# Substitutions in a minibinder against a Nocardia type VII secretion-associated protein

The target was a type VII secretion system-associated protein from Nocardia, possibly a single domain of it. Its site comprised an exposed β-strand edge and the neighboring loops and helices, approached by a 66-residue minibinder.

Target sequence: MLLDPSWLPTRYESPPVEAMVGGWQVNADGGIGPFQPNPDYLPSAATVPTDPTDALLRMAAQGKDIGDELVPRLLASVVEIGCDEHDQPVIRTAPDGVPCVVVATAALQRAGVAADRWWPILGSRLLDVVPPDADILLNPGGLAAFRLIAGALRAVD

Starting binder sequence: VELEDLSEEQRRLAERALRAFEEIPADGVYAADVRVEDGRLTVYAAMDPEEGREAIRELERELRRR

This is the structural model for those sequences.
């Protein structure tokens, strides 16, 4: 039990921290900020996604159409960009020769990816750090790696 | 969350946020918890990441209309 019942006696039993997938900061006006994956989340099995963005990437790997959902989910979330020891984004070259930055949608997606550091970044700010002519590799060390064409984030609608 | 670290206003915001979770249809969202991190109030959700993604999309839409 993670919450003292006297604070929230009529709402919820507190879940264990390892069951919490992520959360939102609460603004002073009662609104919420972007979704932040919980770094202590432990999926119950390898088949369970690490976060809602990874869930979409796994759906795409199964051949499902995620075209209307991925960018909005990414823009609404905090993700992590892989950086070298000088805090510059690590660049990986896609098979077609296009350079890509490396992004982990949750802490568990860092595994197997060579980076000295991982820094949180709003999905809505990714274009600020993606070089011109570069794209984004989402979860390249995971079960559902996905290359996102940076133009999908540049759409001004 | 440590009760002694919450101000009265933070406690009211936490209760409001948790009540919003109860009121939004939330297939795949099982529970919520409140934490204070660096002086900021955060509401966390226990959920199935795939099934819950639609519910949290609805929650985000409703609470970000401001």
């Amino acid at each position: 039990m993670l919450l003292d019942p006297s604070w929230l006696p009529t709402r919820y039993e507190s879940p264990p921290v390892e069951a919490m997938v992520g959360g939102w900061q609460v603004n002073a006006d009662g609104g919420i900020g972007p979704f932040q994956p919980n770094p202590d989340y432990l999926p119950s099995a390898a088949t369970v996604p690490t976060d809602p963005t990874d869930a979409l990437l796994r759906m795409a790997a199964q051949g499902k159409d995620i075209g209307d959902e991925l960018v909005p989910r990414l823009l609404a979330s905090v993700v992590e960009i892989g950086c070298d020891e000088h805090d510059q984004p690590v660049i990986r070259t896609a098979p077609d020769g296009v350079p890509c930055v490396v992004v982990a949608t949750a802490a568990l997606q860092r595994a197997g990816v060579a980076a000295d550091r991982w820094w949180p970044i709003l999905g809505s700010r990714l274009l600020d750090v993606v070089p011109p002519d570069a794209d984004i590799l989402l979860n390249p060390g995971g079960l559902a790696a996905f290359r996102l064409i940076a133009g999908a984030l540049r759409a001004v609608d | 969350v440590e009760l002694e670290d919450l101000s009265e206003e933070q406690r009211r915001l936490a209760e409001r946020a948790l009540r919003a979770f109860e009121e939004i249809p939330a297939d795949g969202v099982y529970a919520a918890d409140v934490r204070v991190e660096d002086g900021r109030l955060t509401v966390y959700a226990a959920m199935d990441p795939e099934e819950g993604r639609e519910a949290i999309r609805e929650l985000e839409r409703e609470l970000r209309r401001r």

All structures and binding outcomes described here were computed predictions, not measurements.

In the starting model, binder strand 2 paired with the target strand from Val21 to Val26, while binder helix 2 ran past target Trp24, Glu69 and Arg73. Each candidate was built from, and compared with, the working design, meaning the best obtained up to that point. All substitutions were in the binder.

## The paired strand and its flanking helices

Against the target, the E22A/R64Q form was predicted to perform far worse than the working design. Binder Arg64, near the end of helix 2, had lain against target Ile32 and hydrogen-bonded to the backbone of Ile32 and Gly33, whereas Glu22 in helix 1 only grazed target Thr10. Glutamine may have lacked the necessary reach, but no reliable complex emerged to show this.

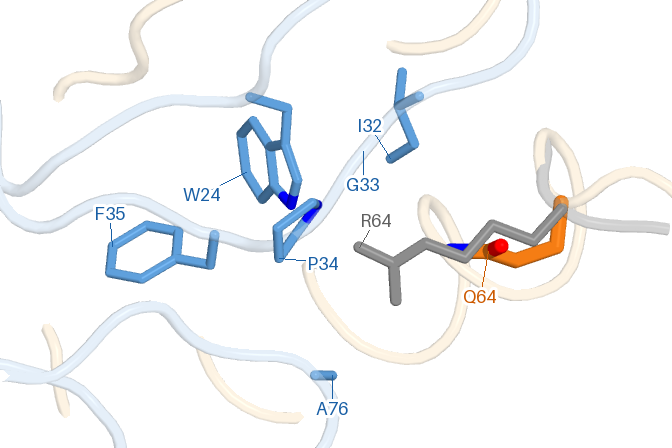
R64Q near target Ile32 and Gly33, with the old side chain gray, the new one orange and target residues blue. These views use one predicted model apiece and draw its polar contacts as dashes; the text follows the consensus of the predictions, so the two can differ.

L41K/R53S seemed to hurt predicted binding severely. Binder Leu41 had made both backbone pairing and side-chain contact with target Val26, and Arg53 in helix 2 had lain along target Leu56 and Met59 while forming a salt bridge with Glu69. The docking became uncertain, plausibly because lysine brought charge to a nonpolar contact and serine could not bridge to the glutamate.

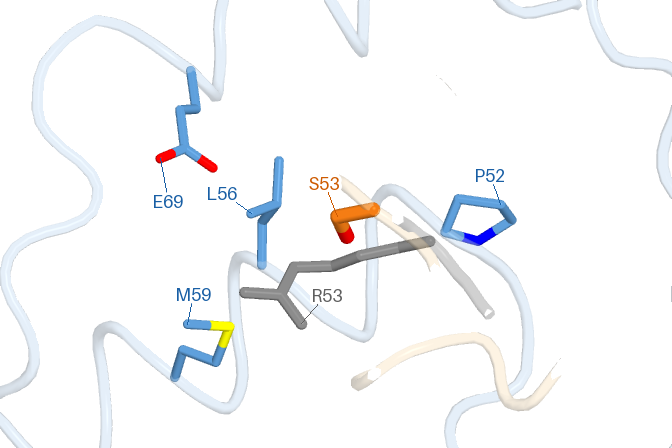
R53S with target Leu56, Met59 and Glu69.

When V1E/A31G was modeled, it appeared to leave binding essentially unaffected. The binder's first residue had no persistent target contact in either form. In strand 1, removing the Ala31 methyl left only a faint touch on target Pro15, and contacts with target Gln25 and Ala55 lapsed elsewhere, suggesting that these were dispensable. The starting sequence remained the working design.

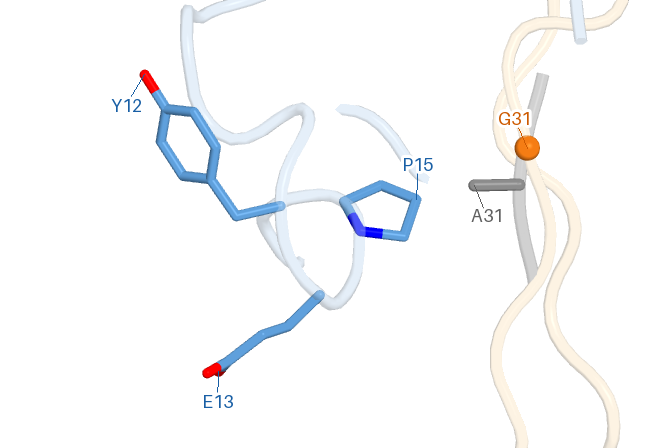
A31G beside target Pro15.

In the model, Y44K/L59P left the binder far worse at binding the target. Binder Tyr44 in strand 2 had covered target Met20, Gly22 and Gly23, and Leu59 in helix 2 had rested on target Trp24. No dependable pose was found. Lysine offers no flat ring to lay over glycines, and proline tends to break helices, so either could have been responsible.

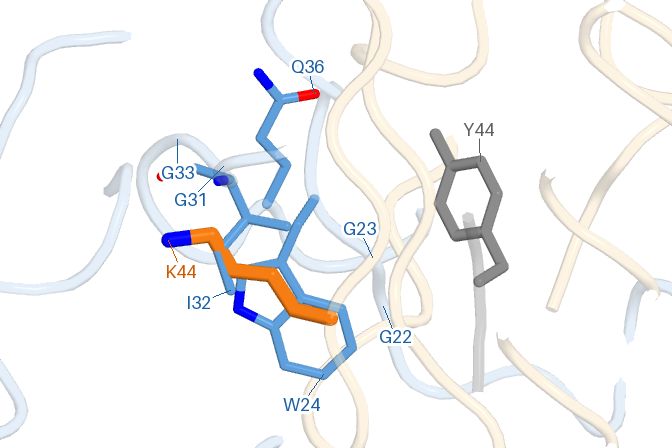
Y44K, overlaid on the earlier pose, near target Gly22, Gly23 and Trp24.

D33H/A45G made predicted binding much weaker. Binder Asp33 in strand 1 had contacted target Met20, while Ala45 paired with the backbone of target Val21 and Gly22 and touched Trp24. Glycine can form the same backbone bonds, but its flexibility may have loosened the strand. With the complex poorly defined, histidine's contribution could not be separated.

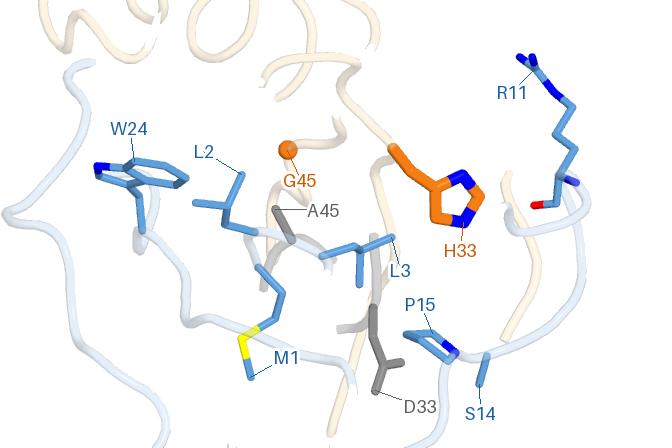
D33H/A45G with target Ser14, Pro15 and Trp24.

Under E22Y/R64V, the interface was expected to become much weaker. The binder could not be placed with confidence. Valine has no side-chain donor to replace the hydrogen bonds from binder Arg64 to the target backbone, although the bulky tyrosine at the marginal position 22 might also have interfered.

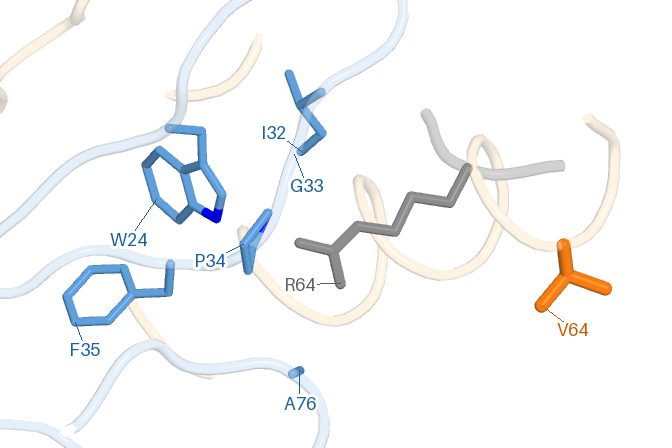
R64V, overlaid on the earlier pose, near target Ile32 and Gly33.

## The sheet face and the polar contacts

The A31G/Y44W form was predicted to perform better than the working design. Binder Trp44 kept the tyrosine's contacts with target Met20, Gly22 and Gly23 and also reached Asn38, while Gly31 again only brushed target Pro15. Binder Asp33 gained contact with target Ser14, and Glu50 traded target Ala55 for Pro49 and a salt bridge with Lys64, though a few other contacts lapsed. A broader ring plausibly suited the flat glycine surface, but neither substitution was tested alone. Both were carried forward in the new working design.

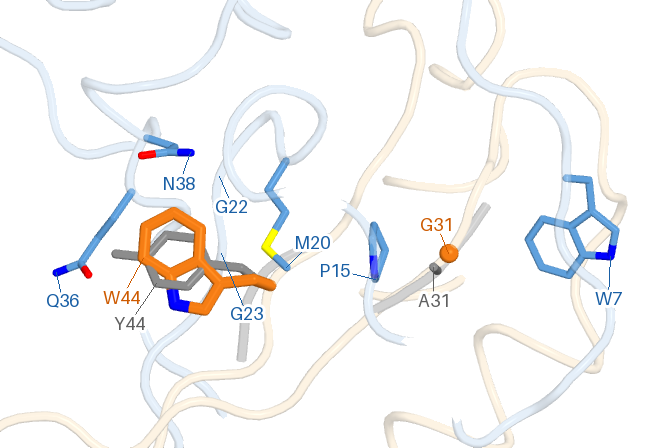
A31G/Y44W with target Pro15, Met20, Gly22, Gly23 and Asn38.

R40L/R53V seemed to harm computed binding greatly. Binder Leu40 in strand 2 scarcely reached target Gln25, against which arginine had lain. Binder Val53 retained target Leu56 but lost Met59 and the salt bridge with Glu69, and the bridge from binder Glu50 to target Lys64 also disappeared. Shorter, uncharged side chains apparently served these polar partners poorly.

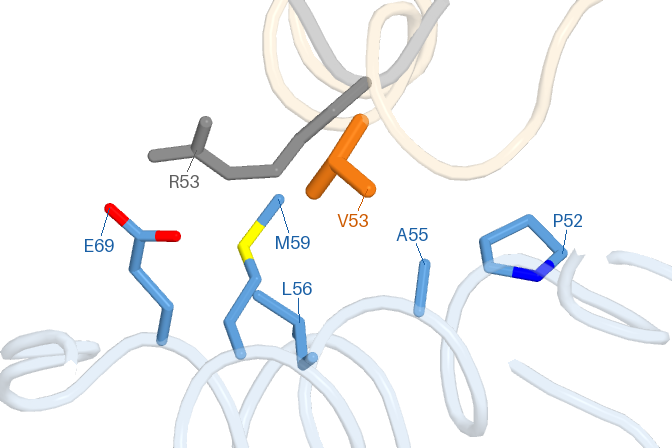
R53V with target Leu56, Met59 and Glu69.

Modeling E9I/E60V indicated a large impairment of binding. Binder Glu9 in helix 1 had been only marginally near target Ala28. Glu60 in helix 2, however, had hydrogen-bonded to target Trp24, lain against it and Ile32, and formed a salt bridge with Arg73. Valine could supply neither polar interaction, which may explain why no credible pose was obtained.

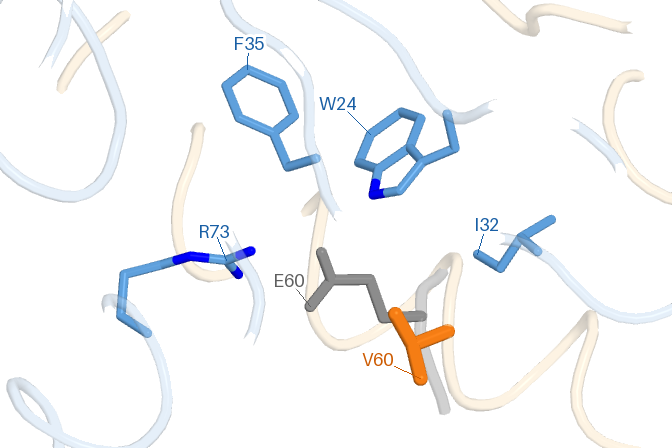
E60V, overlaid on the earlier pose, with target Trp24, Ile32 and Arg73.

In the model, E22V/V29A left the binder much less able to bind. In this working design, binder Glu22 formed a salt bridge with target Arg11, while Val29, in a loop, had no lasting target contact. The unresolved docking could have reflected loss of that bridge or a disturbance of the binder's own fold.

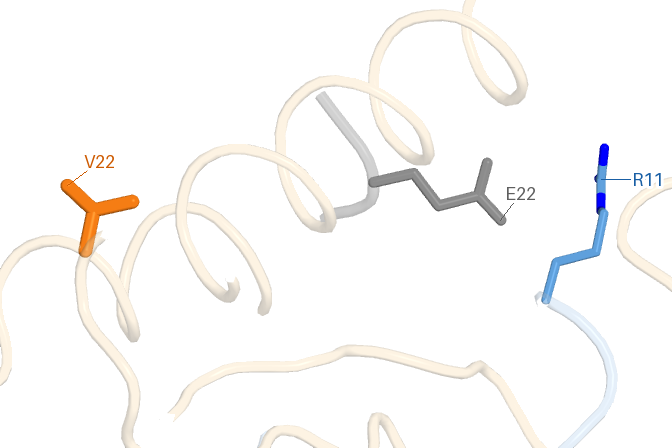
E22V, overlaid on the earlier pose, with target Arg11.

D33F/A46V made predicted binding no different overall. Binder Phe33 gave up the aspartate's hydrogen bond to target Ser14 and lay against Pro15 and Met20. Val46 in strand 2 kept target Pro15 and Met20 but lost Ala19. Salt bridges from binder Glu50 and Arg57 disappeared as packing contacts formed elsewhere, so gains and losses may have balanced. The pair was not retained.

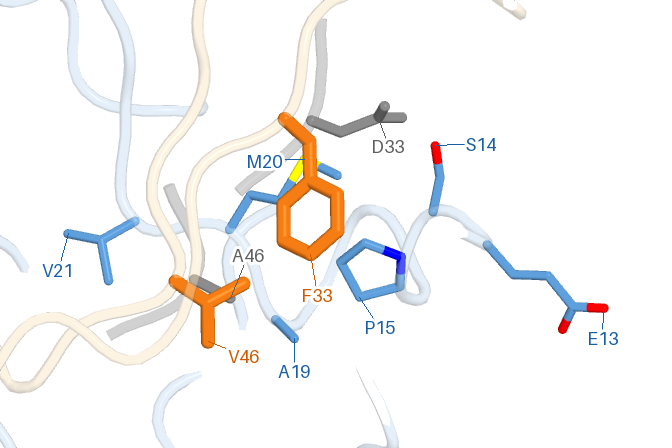
D33F/A46V with target Ser14, Pro15, Ala19 and Met20.

## The surroundings of target Trp24

Under F21Y/R57M, the interface was expected to weaken sharply. Binder Phe21 in helix 1 had rested on target Trp24, and Arg57 in helix 2 had paired with target Glu69; neither replacement held a stable contact. The binder shifted, with its N-terminal region meeting target Ala28 and Asp29 and its Thr42 leaving target Trp24. The added hydroxyl may have fitted poorly beside the indole, and methionine could not preserve the charge pair.

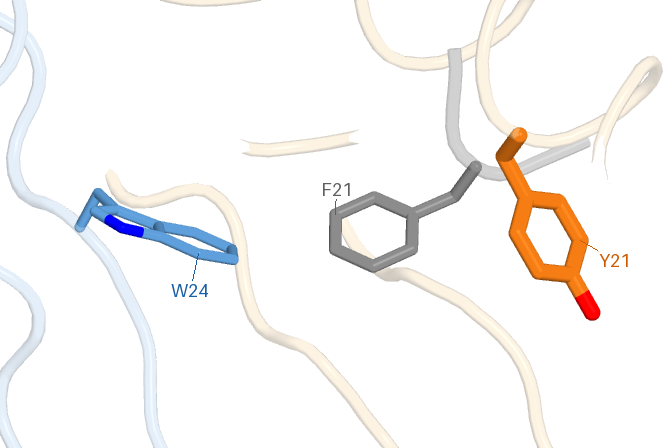
F21Y beside target Trp24.

Against the target, the G52F/R53K form was predicted to perform far better than the working design. Binder Gly52 in helix 2 had made no sustained contact, whereas Phe52 nestled among target Trp24, Phe35, Pro52 and Arg73. Binder Lys53 preserved the salt bridge with target Glu69 but released Leu56 and Met59. The pose shifted, bringing binder Val43 and Ile56 onto target Trp24 and Ala45 away from it.

Filling a largely nonpolar hollow while conserving the adjacent positive charge was a plausible explanation, although the two contributions were not isolated. Both substitutions entered the working design.

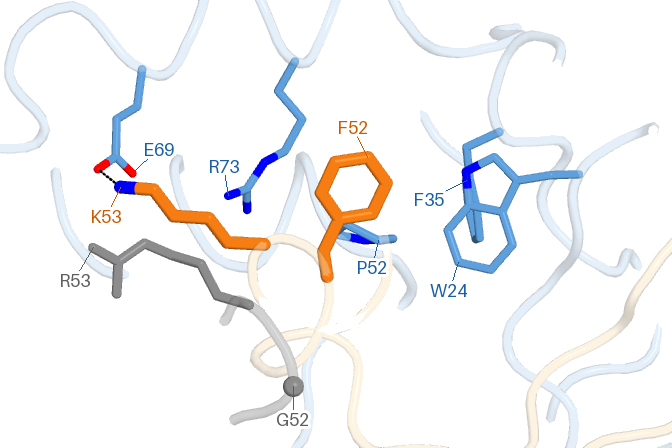
G52F/R53K, with the old binder overlaid on the new pose, among target Trp24, Phe35, Pro52, Glu69 and Arg73.

## The strand backbone and helix 2

R11E/A45K seemed highly detrimental to predicted binding. Binder Arg11 in helix 1 had no regular target contact, while Ala45 still paired with target Val21 and Gly22. No trustworthy complex resulted. A long, charged lysine may have crowded the strand junction; together with the earlier glycine variant, this tentatively suggested that alanine was a suitable size.

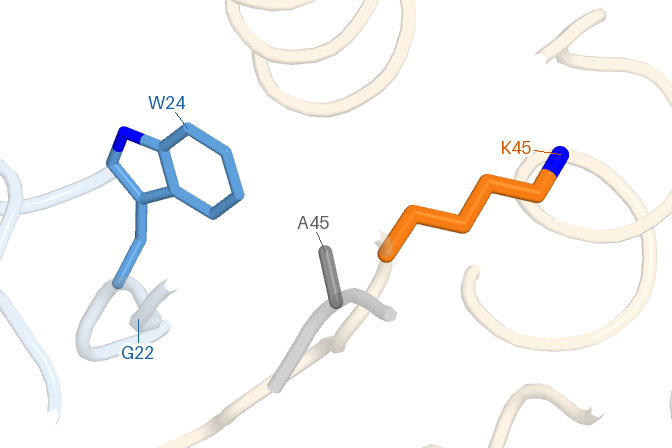
A45K, overlaid on the earlier pose, near target Gly22 and Trp24.

When E22L/L41P was modeled, it appeared to impair binding severely. Binder Glu22 no longer had a consistent target partner, but Leu41 remained paired with target Val26. Proline lacks an amide hydrogen and distorts strands, which could account for the ill-defined docking. Every candidate altering position 22 had fared badly, though always alongside another substitution, leaving its own role unsettled.

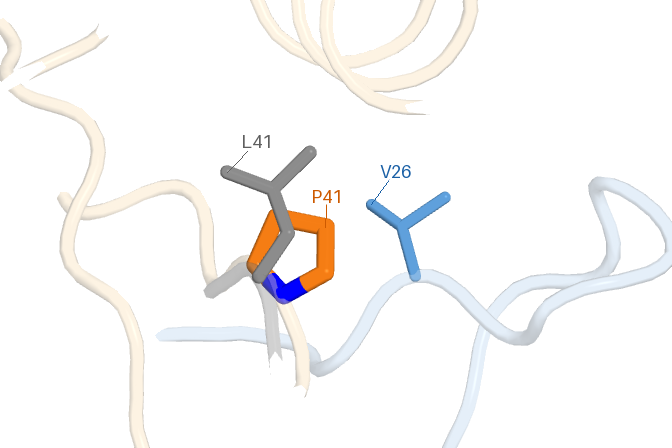
L41P beside target Val26.

In the model, W44I/P49R left the binder far poorer at binding the target. Binder Trp44 had spanned target Met20, Gly22, Gly23 and Asn38, and binder Pro49, at the start of helix 2, had sat among target Val21, Tyr41, Pro49, Asp51 and Pro52. The placement became unreliable, perhaps because isoleucine covered less of the flat surface or arginine overfilled a compact niche.

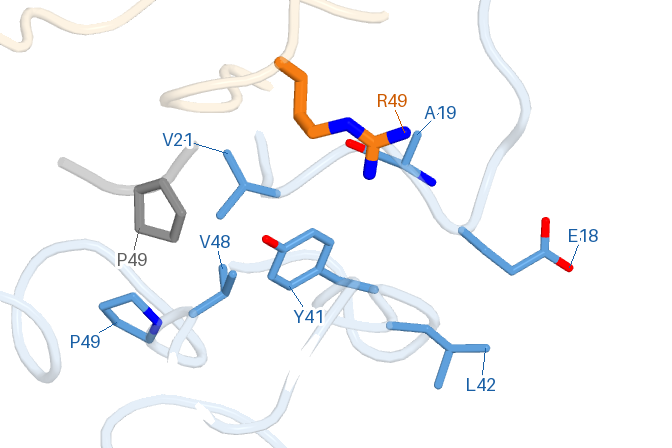
P49R, overlaid on the earlier pose, near target Val21, Tyr41 and Pro49.

L3N/E60Y made predicted binding much weaker. Binder Leu3, in the N-terminal loop, had no enduring target contact, and Glu60 by then only skimmed target Ile32. These contacts did not explain the failure to find a convincing pose.

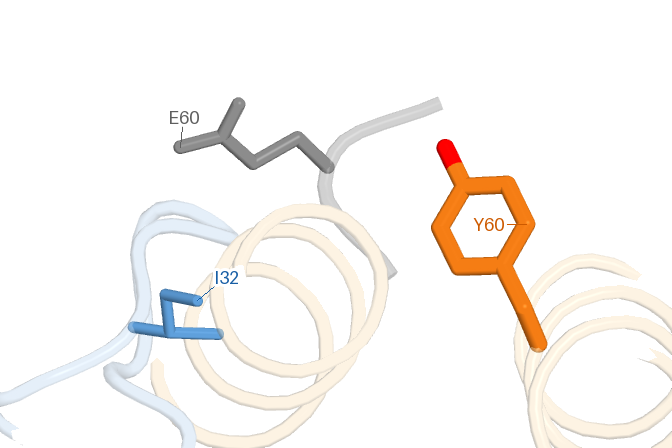
E60Y, overlaid on the earlier pose, near target Ile32.

## The resulting complex

The best design overall carried A31G/Y44W/G52F/R53K. It was predicted to bind far better than the starting design, and its interface was modeled with confidence.

Final binder sequence: VELEDLSEEQRRLAERALRAFEEIPADGVYGADVRVEDGRLTVWAAMDPEEFKEAIRELERELRRR

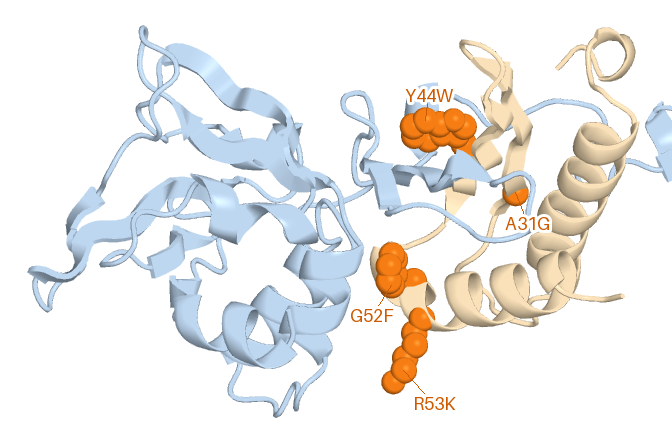
The whole final complex, with the target pale blue, the binder pale orange and side chains differing from the start shown as orange spheres.

## What the target wants from a binder

The predictions favored an intact strand, with binder Leu41, Val43 and Ala45 pairing along the target edge from Val21 to Val26. They favored a broad aromatic ring at binder position 44, over target Gly22 and Gly23, and nonpolar enclosure of target Trp24 by binder Phe21, Val43, Phe52, Ile56 and Leu59. On helix 2, the preferred arrangement combined a compact proline at 49, a phenylalanine at 52 reaching target Phe35 and Pro52, and a long, positively charged residue at 53 facing target Glu69. Binder positions 1, 31, 33 and 46 tolerated the replacements made in the neutral candidates.

The predictions disfavored proline within the paired strand or mid-helix, glycine or lysine at binder position 45, charge at the nonpolar contacts of 41, 44 and 49, and short, uncharged residues at 53. Replacing binder Phe21, Glu22, Arg57, Glu60 or Arg64 also accompanied large predicted losses. Because substitutions always came in pairs, these preferences at individual positions remained inferences.